Student: The target is large ribosomal subunit protein uL4 from onion yellows phytoplasma: MPKINILNQQGDFVSEKVLATTVFDIKPNQQVLYDVVNAQRAAMRQGTHATKTRALVAGGGKKPWRQKGTGRARHGSIRSPLWRGGGVTFGPSPRDYSVKVNQKVRSLALKSALSLQAKNNQLVVVDNINLATHKTKDFQQMLQKLNITSKSLIVVTQMTEQLALASRNLSYITLETASHASVYQILNCKQLVLTAAAVNYFEEVLK

The starting design is a 74-residue minibinder: DEDEVTEEDLEEYRENMASDIAWIYLVDEEGVDPDDEEAIAEKIEKILDGRYEKVAEKYPEYKEFFEYVASARQ

How does it sit?

Tutor: Every structure and binding effect here is computed, not measured. The binder's first helix lays L10, Y13 and M17 across a helical target surface that includes V32, V36, A39 and V105. Binder D9 and R14 form salt bridges with target K104 and D35, respectively. The second helix reaches target W65, and the third meets target Y34, A39 and A42.

Student: What does V5→M/Y13→M do to the binder?

Tutor: V5, in the opening loop, rests against target K104, V105 and L108, and Y13 against D35, V36, N102 and V105. Computed binding drops sharply, with no reliable placement. Flexible methionines may fit this patch poorly, though neither edit is isolated.

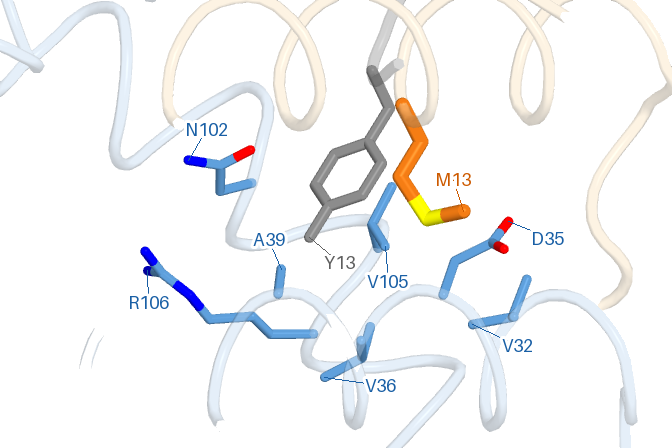
Y13→M is shown near target D35, V36 and V105, with the old side chain gray, the new orange and target residues blue. Only one of the repeated predictions is pictured each time, with dashes for its possible hydrogen bonds; the text counts only contacts that most of the models share.

Student: And Y13→F/S19→Y?

Tutor: Y13 loses its hydroxyl, while S19, on the same helix, starts without a steady partner. Predicted binding is reduced. F13 keeps the tyrosine's contacts and adds target R106; Y19 hydrogen-bonds to target K68 and the W65 backbone. The binder shifts, however, and losses at target Y34 and A42 may outweigh those gains.

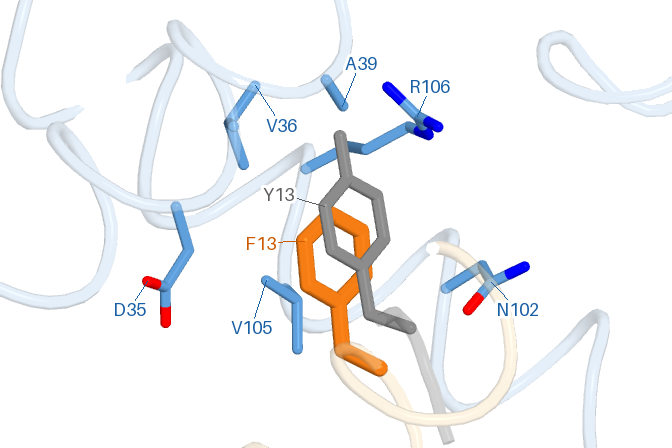
Y13→F is shown among target D35, N102 and R106.

Student: What about E4→W/R73→Y?

Tutor: Loop residue E4 hydrogen-bonds through its backbone to target K104, and R73, on helix three, grazes target T70. This variant comes out ahead in the prediction and becomes the working design. The pose shifts, but W4 makes the same bond and Y73 has no steady partner, so the contacts leave the gain unexplained.

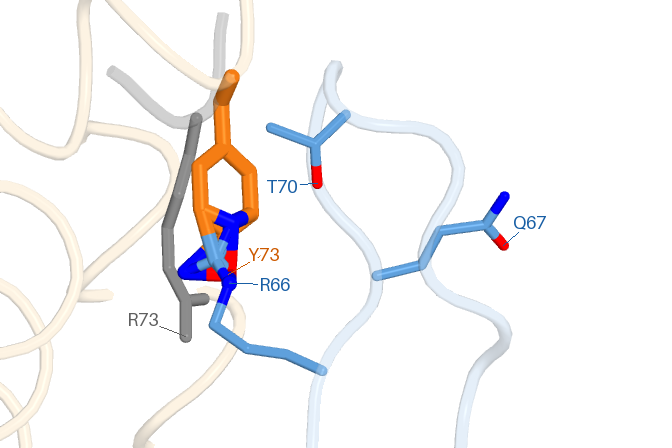
R73→Y appears with target R66, Q67 and T70.

Student: From there, D20→E/Y73→R?

Tutor: D20, on helix one, only brushes target K63, and Y73 is free. Computed binding goes down. E20 forms a salt bridge with target R54, but R73 approaches the like-charged target R74, and binder L10 leaves target V32 and V105. Repulsion or lost packing could be responsible.

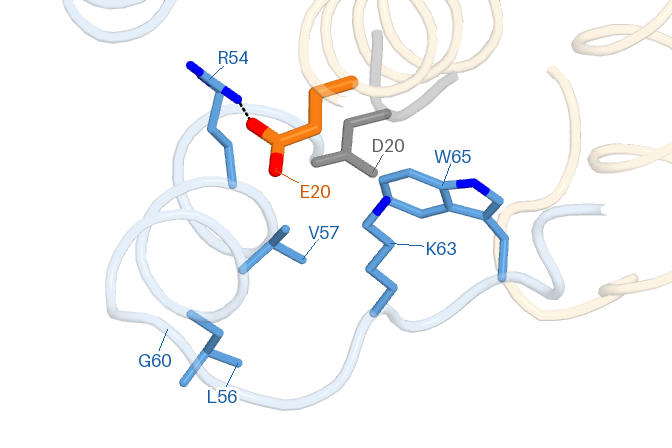
D20→E is drawn beside target R54, V57 and W65.

Student: How does D1→Y/E61→L fare?

Tutor: Terminal D1 has no steady contact; E61, on helix three, pairs with target R45. The variant is less likely to bind, by the model. Y1 finds target T22, I26 and K111, while L61 touches R45 but cannot pair with its charge. That may be the cost, along with thinner packing at binder L10 and Y13.

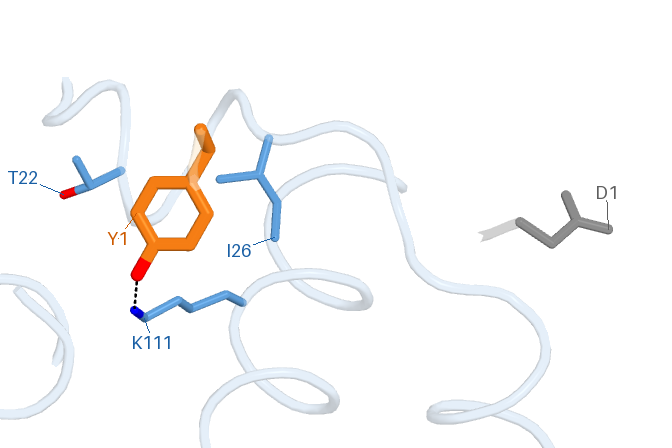
D1→Y is shown near target T22, I26 and K111, with the old binder laid onto the new pose.

Student: And D9→Y/E37→N?

Tutor: D9 holds the salt bridge to target K104, while E37, on helix two, has no steady partner. The pair is predicted to be severely damaging, and no dependable pose emerges. Losing the bridge is the likelier cause.

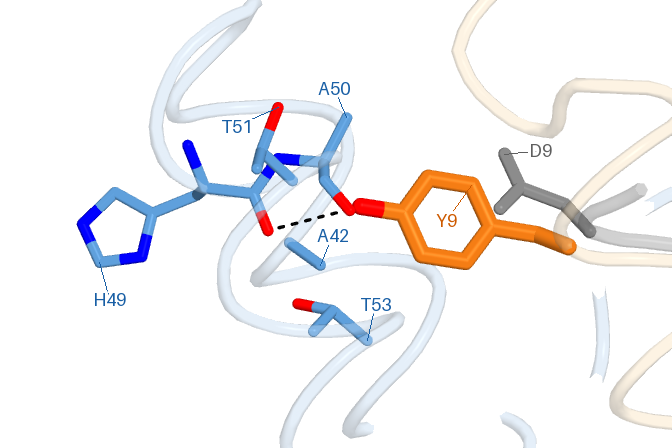
D9→Y appears with target H49, A50 and T53, with the old binder overlaid on the new pose.

Student: What happens with L10→F/E37→S?

Tutor: L10 nestles against target Q31, V32 and V105; E37 is unengaged. Predicted binding is greatly reduced, leaving the placement uncertain. The ring may be too bulky for leucine's site, although both this variant and the previous one remove E37's charge, which could also matter.

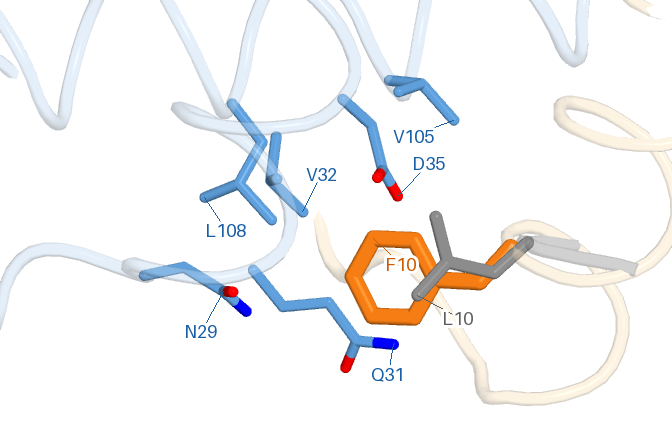
L10→F is shown among target Q31, V32 and V105.

Student: What of N16→E/L48→W?

Tutor: N16, on helix one, hydrogen-bonds to target K63 and N102; L48, on helix two, makes no lasting contact. The variant falls far behind in the prediction, without a trustworthy pose. Glutamate might be too long here, or tryptophan might disturb the binder's fold.

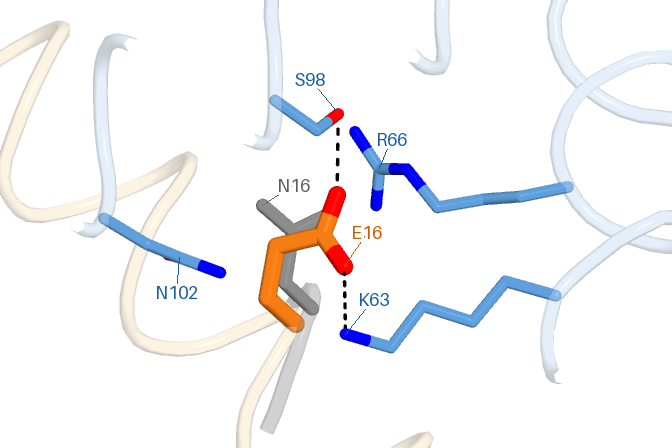
N16→E is drawn with target K63, S98 and N102.

Student: And W4→E/N16→D?

Tutor: W4 has its backbone bond to target K104, and N16 its bonds to target K63 and N102. Predicted binding is essentially unchanged, so the working design stays. E4 keeps the backbone bond, while D16 holds N102 and forms salt bridges with target K63 and R66. A short acid seems acceptable beside these bases, though the edits could offset each other.

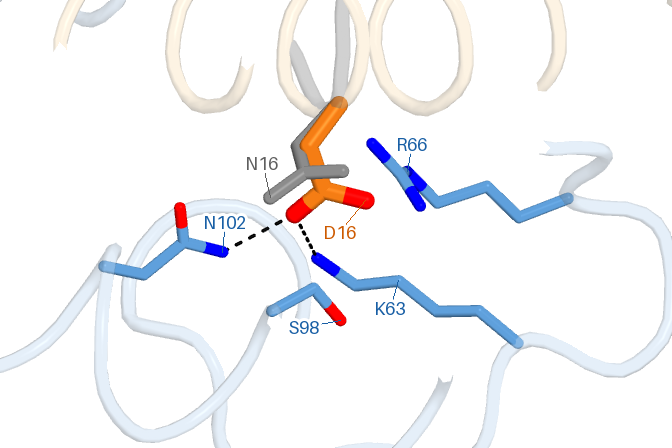
N16→D appears beside target K63, R66 and N102.

Student: How about L48→W/E61→D?

Tutor: L48 is unengaged, and E61 pairs with target R45. Computed binding goes down. W48 reaches target W65 and R74, and D61 keeps the salt bridge, but the shifted binder loses packing on target A39 and V105. The new contacts may come at the expense of central ones.

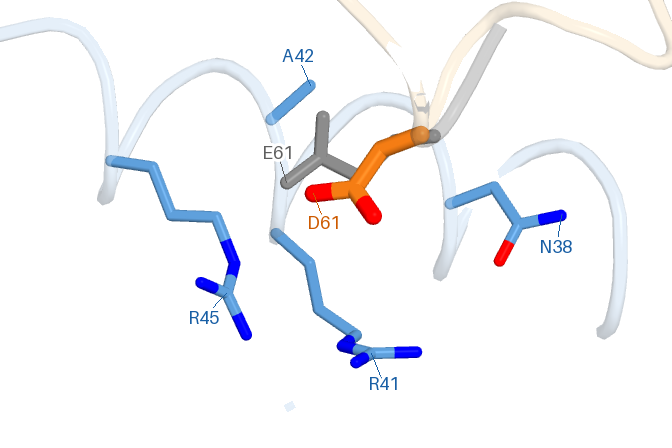
E61→D is shown with target R41, A42 and R45.

Student: What does W4→E/A41→D do?

Tutor: W4 bonds to target K104, while A41, on helix two, has no steady contact in the working design. The pair is predicted to be damaging. E4 retains the bond, and D41 lies against target W65, perhaps an unfavorable place for a charge that prefers water.

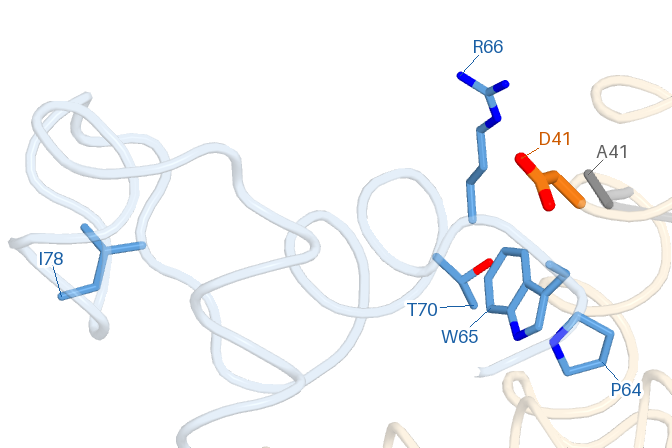
A41→D is drawn near target P64, W65 and R66.

Student: And E42→Y/Y59→M?

Tutor: E42, on helix two, lacks a partner; loop residue Y59 skims target R45 and H49. This comes out behind in the prediction. Y42 stays free and M59 settles against R45, but binder L10 loses target V105 and binder F65 loses target A39, which may explain the decline.

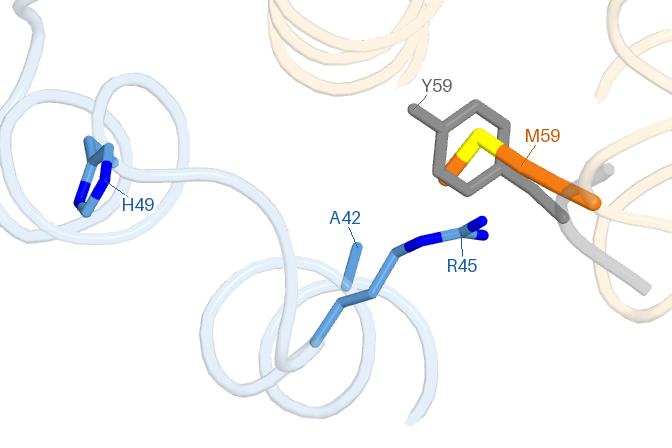
Y59→M appears with target A42, R45 and H49.

Student: What about W4→E/Y13→F?

Tutor: W4 bonds to target K104, and Y13 covers target D35, V36, N102 and V105. The variant is much less likely to bind, by the model. Those contacts persist and F13 adds target R106, but packing elsewhere on target V32 and A39 is lost. Both F13 variants fall behind, suggesting that the hydroxyl matters, though neither isolates it.

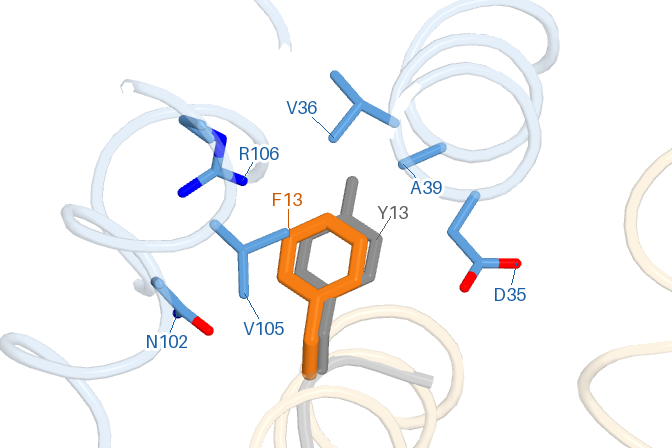
Y13→F is shown beside target D35, V36 and V105.

Student: How does N16→S/Y62→I fare?

Tutor: N16 bonds to target K63 and N102, and Y62, on helix three, hardly reaches target A42. Predicted binding is improved, and both edits enter the working design. S16 keeps both hydrogen bonds, I62 meets target A42, R45 and Q46, and binder Y13 and I21 gain target A39 and A43, respectively. Smaller side chains may let the helices seat more closely.

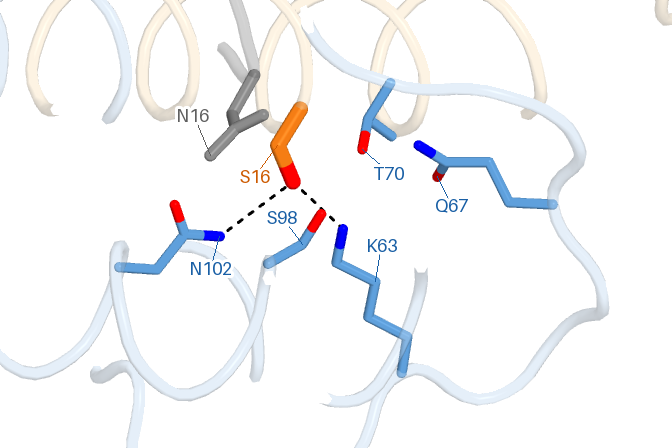
N16→S is drawn with target K63, S98 and N102.

Student: And E45→D/Y73→R?

Tutor: E45, on helix two, grazes target I78, while Y73 now leans on target R72. The pair is predicted to be advantageous and is carried forward. The pose shifts and neither new residue has a steady partner, so the contacts offer no clear reason.

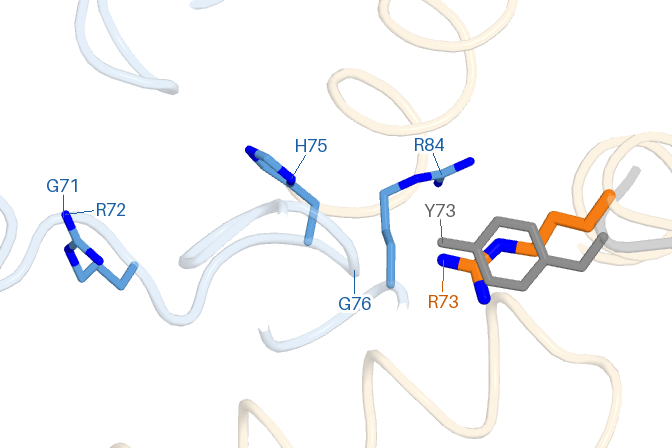
Y73→R appears near target R72, H75 and R84.

Student: What happens with E12→Y/L48→S?

Tutor: E12, on helix one, touches target Y97, S98 and V101 and hydrogen-bonds to S98; L48 remains unengaged. Computed binding goes down. Y12 adds target P81 and L82 and bonds to target H75 instead, while S48 stays free. Binder Y13 loses target D35, so the larger residue may pull the helix out of position.

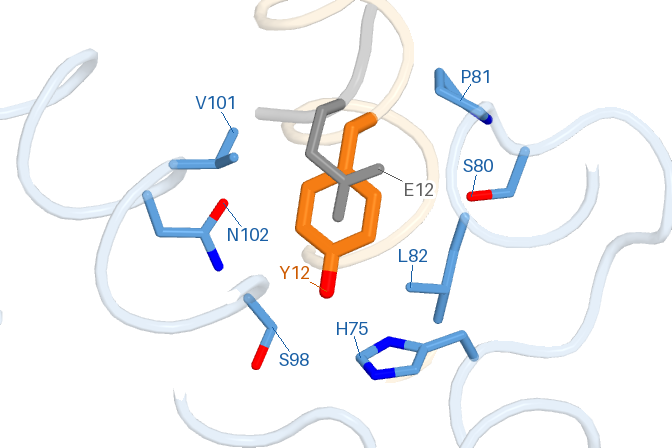
E12→Y is shown among target H75, P81 and S98.

Student: And E12→L/R14→Y?

Tutor: E12 has that bond to target S98, and R14 its salt bridge to target D35. Predicted binding is sharply reduced, with no credible placement. Removing both polar anchors probably unsettles the first helix, but their effects cannot be separated.

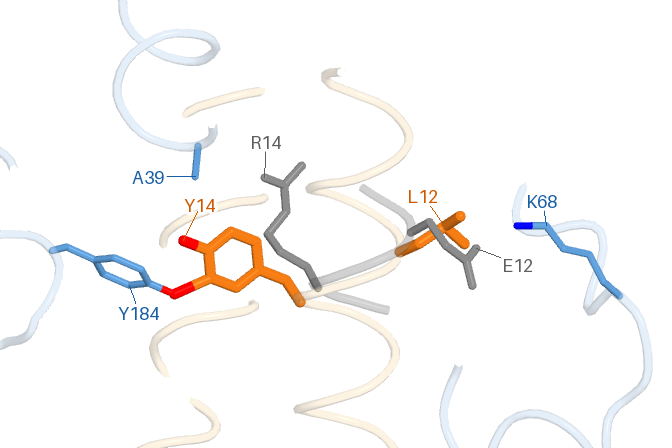
E12→L/R14→Y is drawn with target A39, K68 and Y184, with the old binder laid onto the new pose.

Student: Which design is best overall?

Tutor: The one carrying E4→W/N16→S/E45→D/Y62→I, with position 73 back to arginine. It comes out far ahead of the start in the prediction, with a confidently modelled interface: DEDWVTEEDLEEYRESMASDIAWIYLVDEEGVDPDDEEAIAEKIDKILDGRYEKVAEKYPEIKEFFEYVASARQ

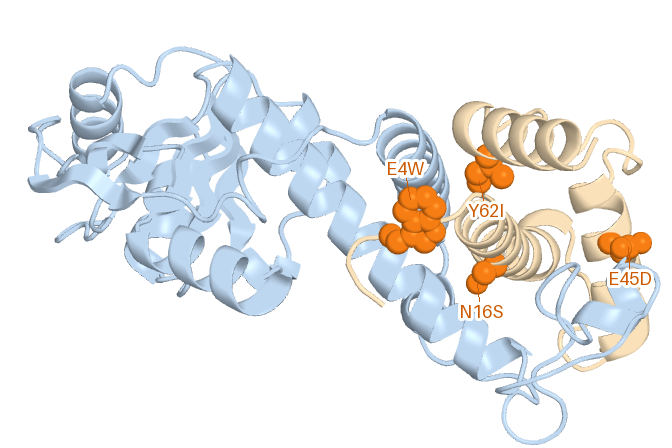
The whole final complex shows the target pale blue, the binder pale orange and side chains that differ from the start as orange spheres.

Student: So what does this target want from a binder?

Tutor: The predictions favor close hydrophobic packing along target V32, V36, A39, A42 and V105, supplied by binder V5, L10, Y13, M17, I62 and F65. Around that strip they favor acids at binder positions 9 and 12, facing target K104 and S98, arginine at 14 for target D35, and a small hydrogen-bonding residue at 16 for target N102.

Because the edits come in pairs, these single-position preferences are inferences. Still, the predictions argue against replacing binder Y13, enlarging L10, stripping the first helix's polar anchors, or gaining peripheral contacts while the central packing loosens.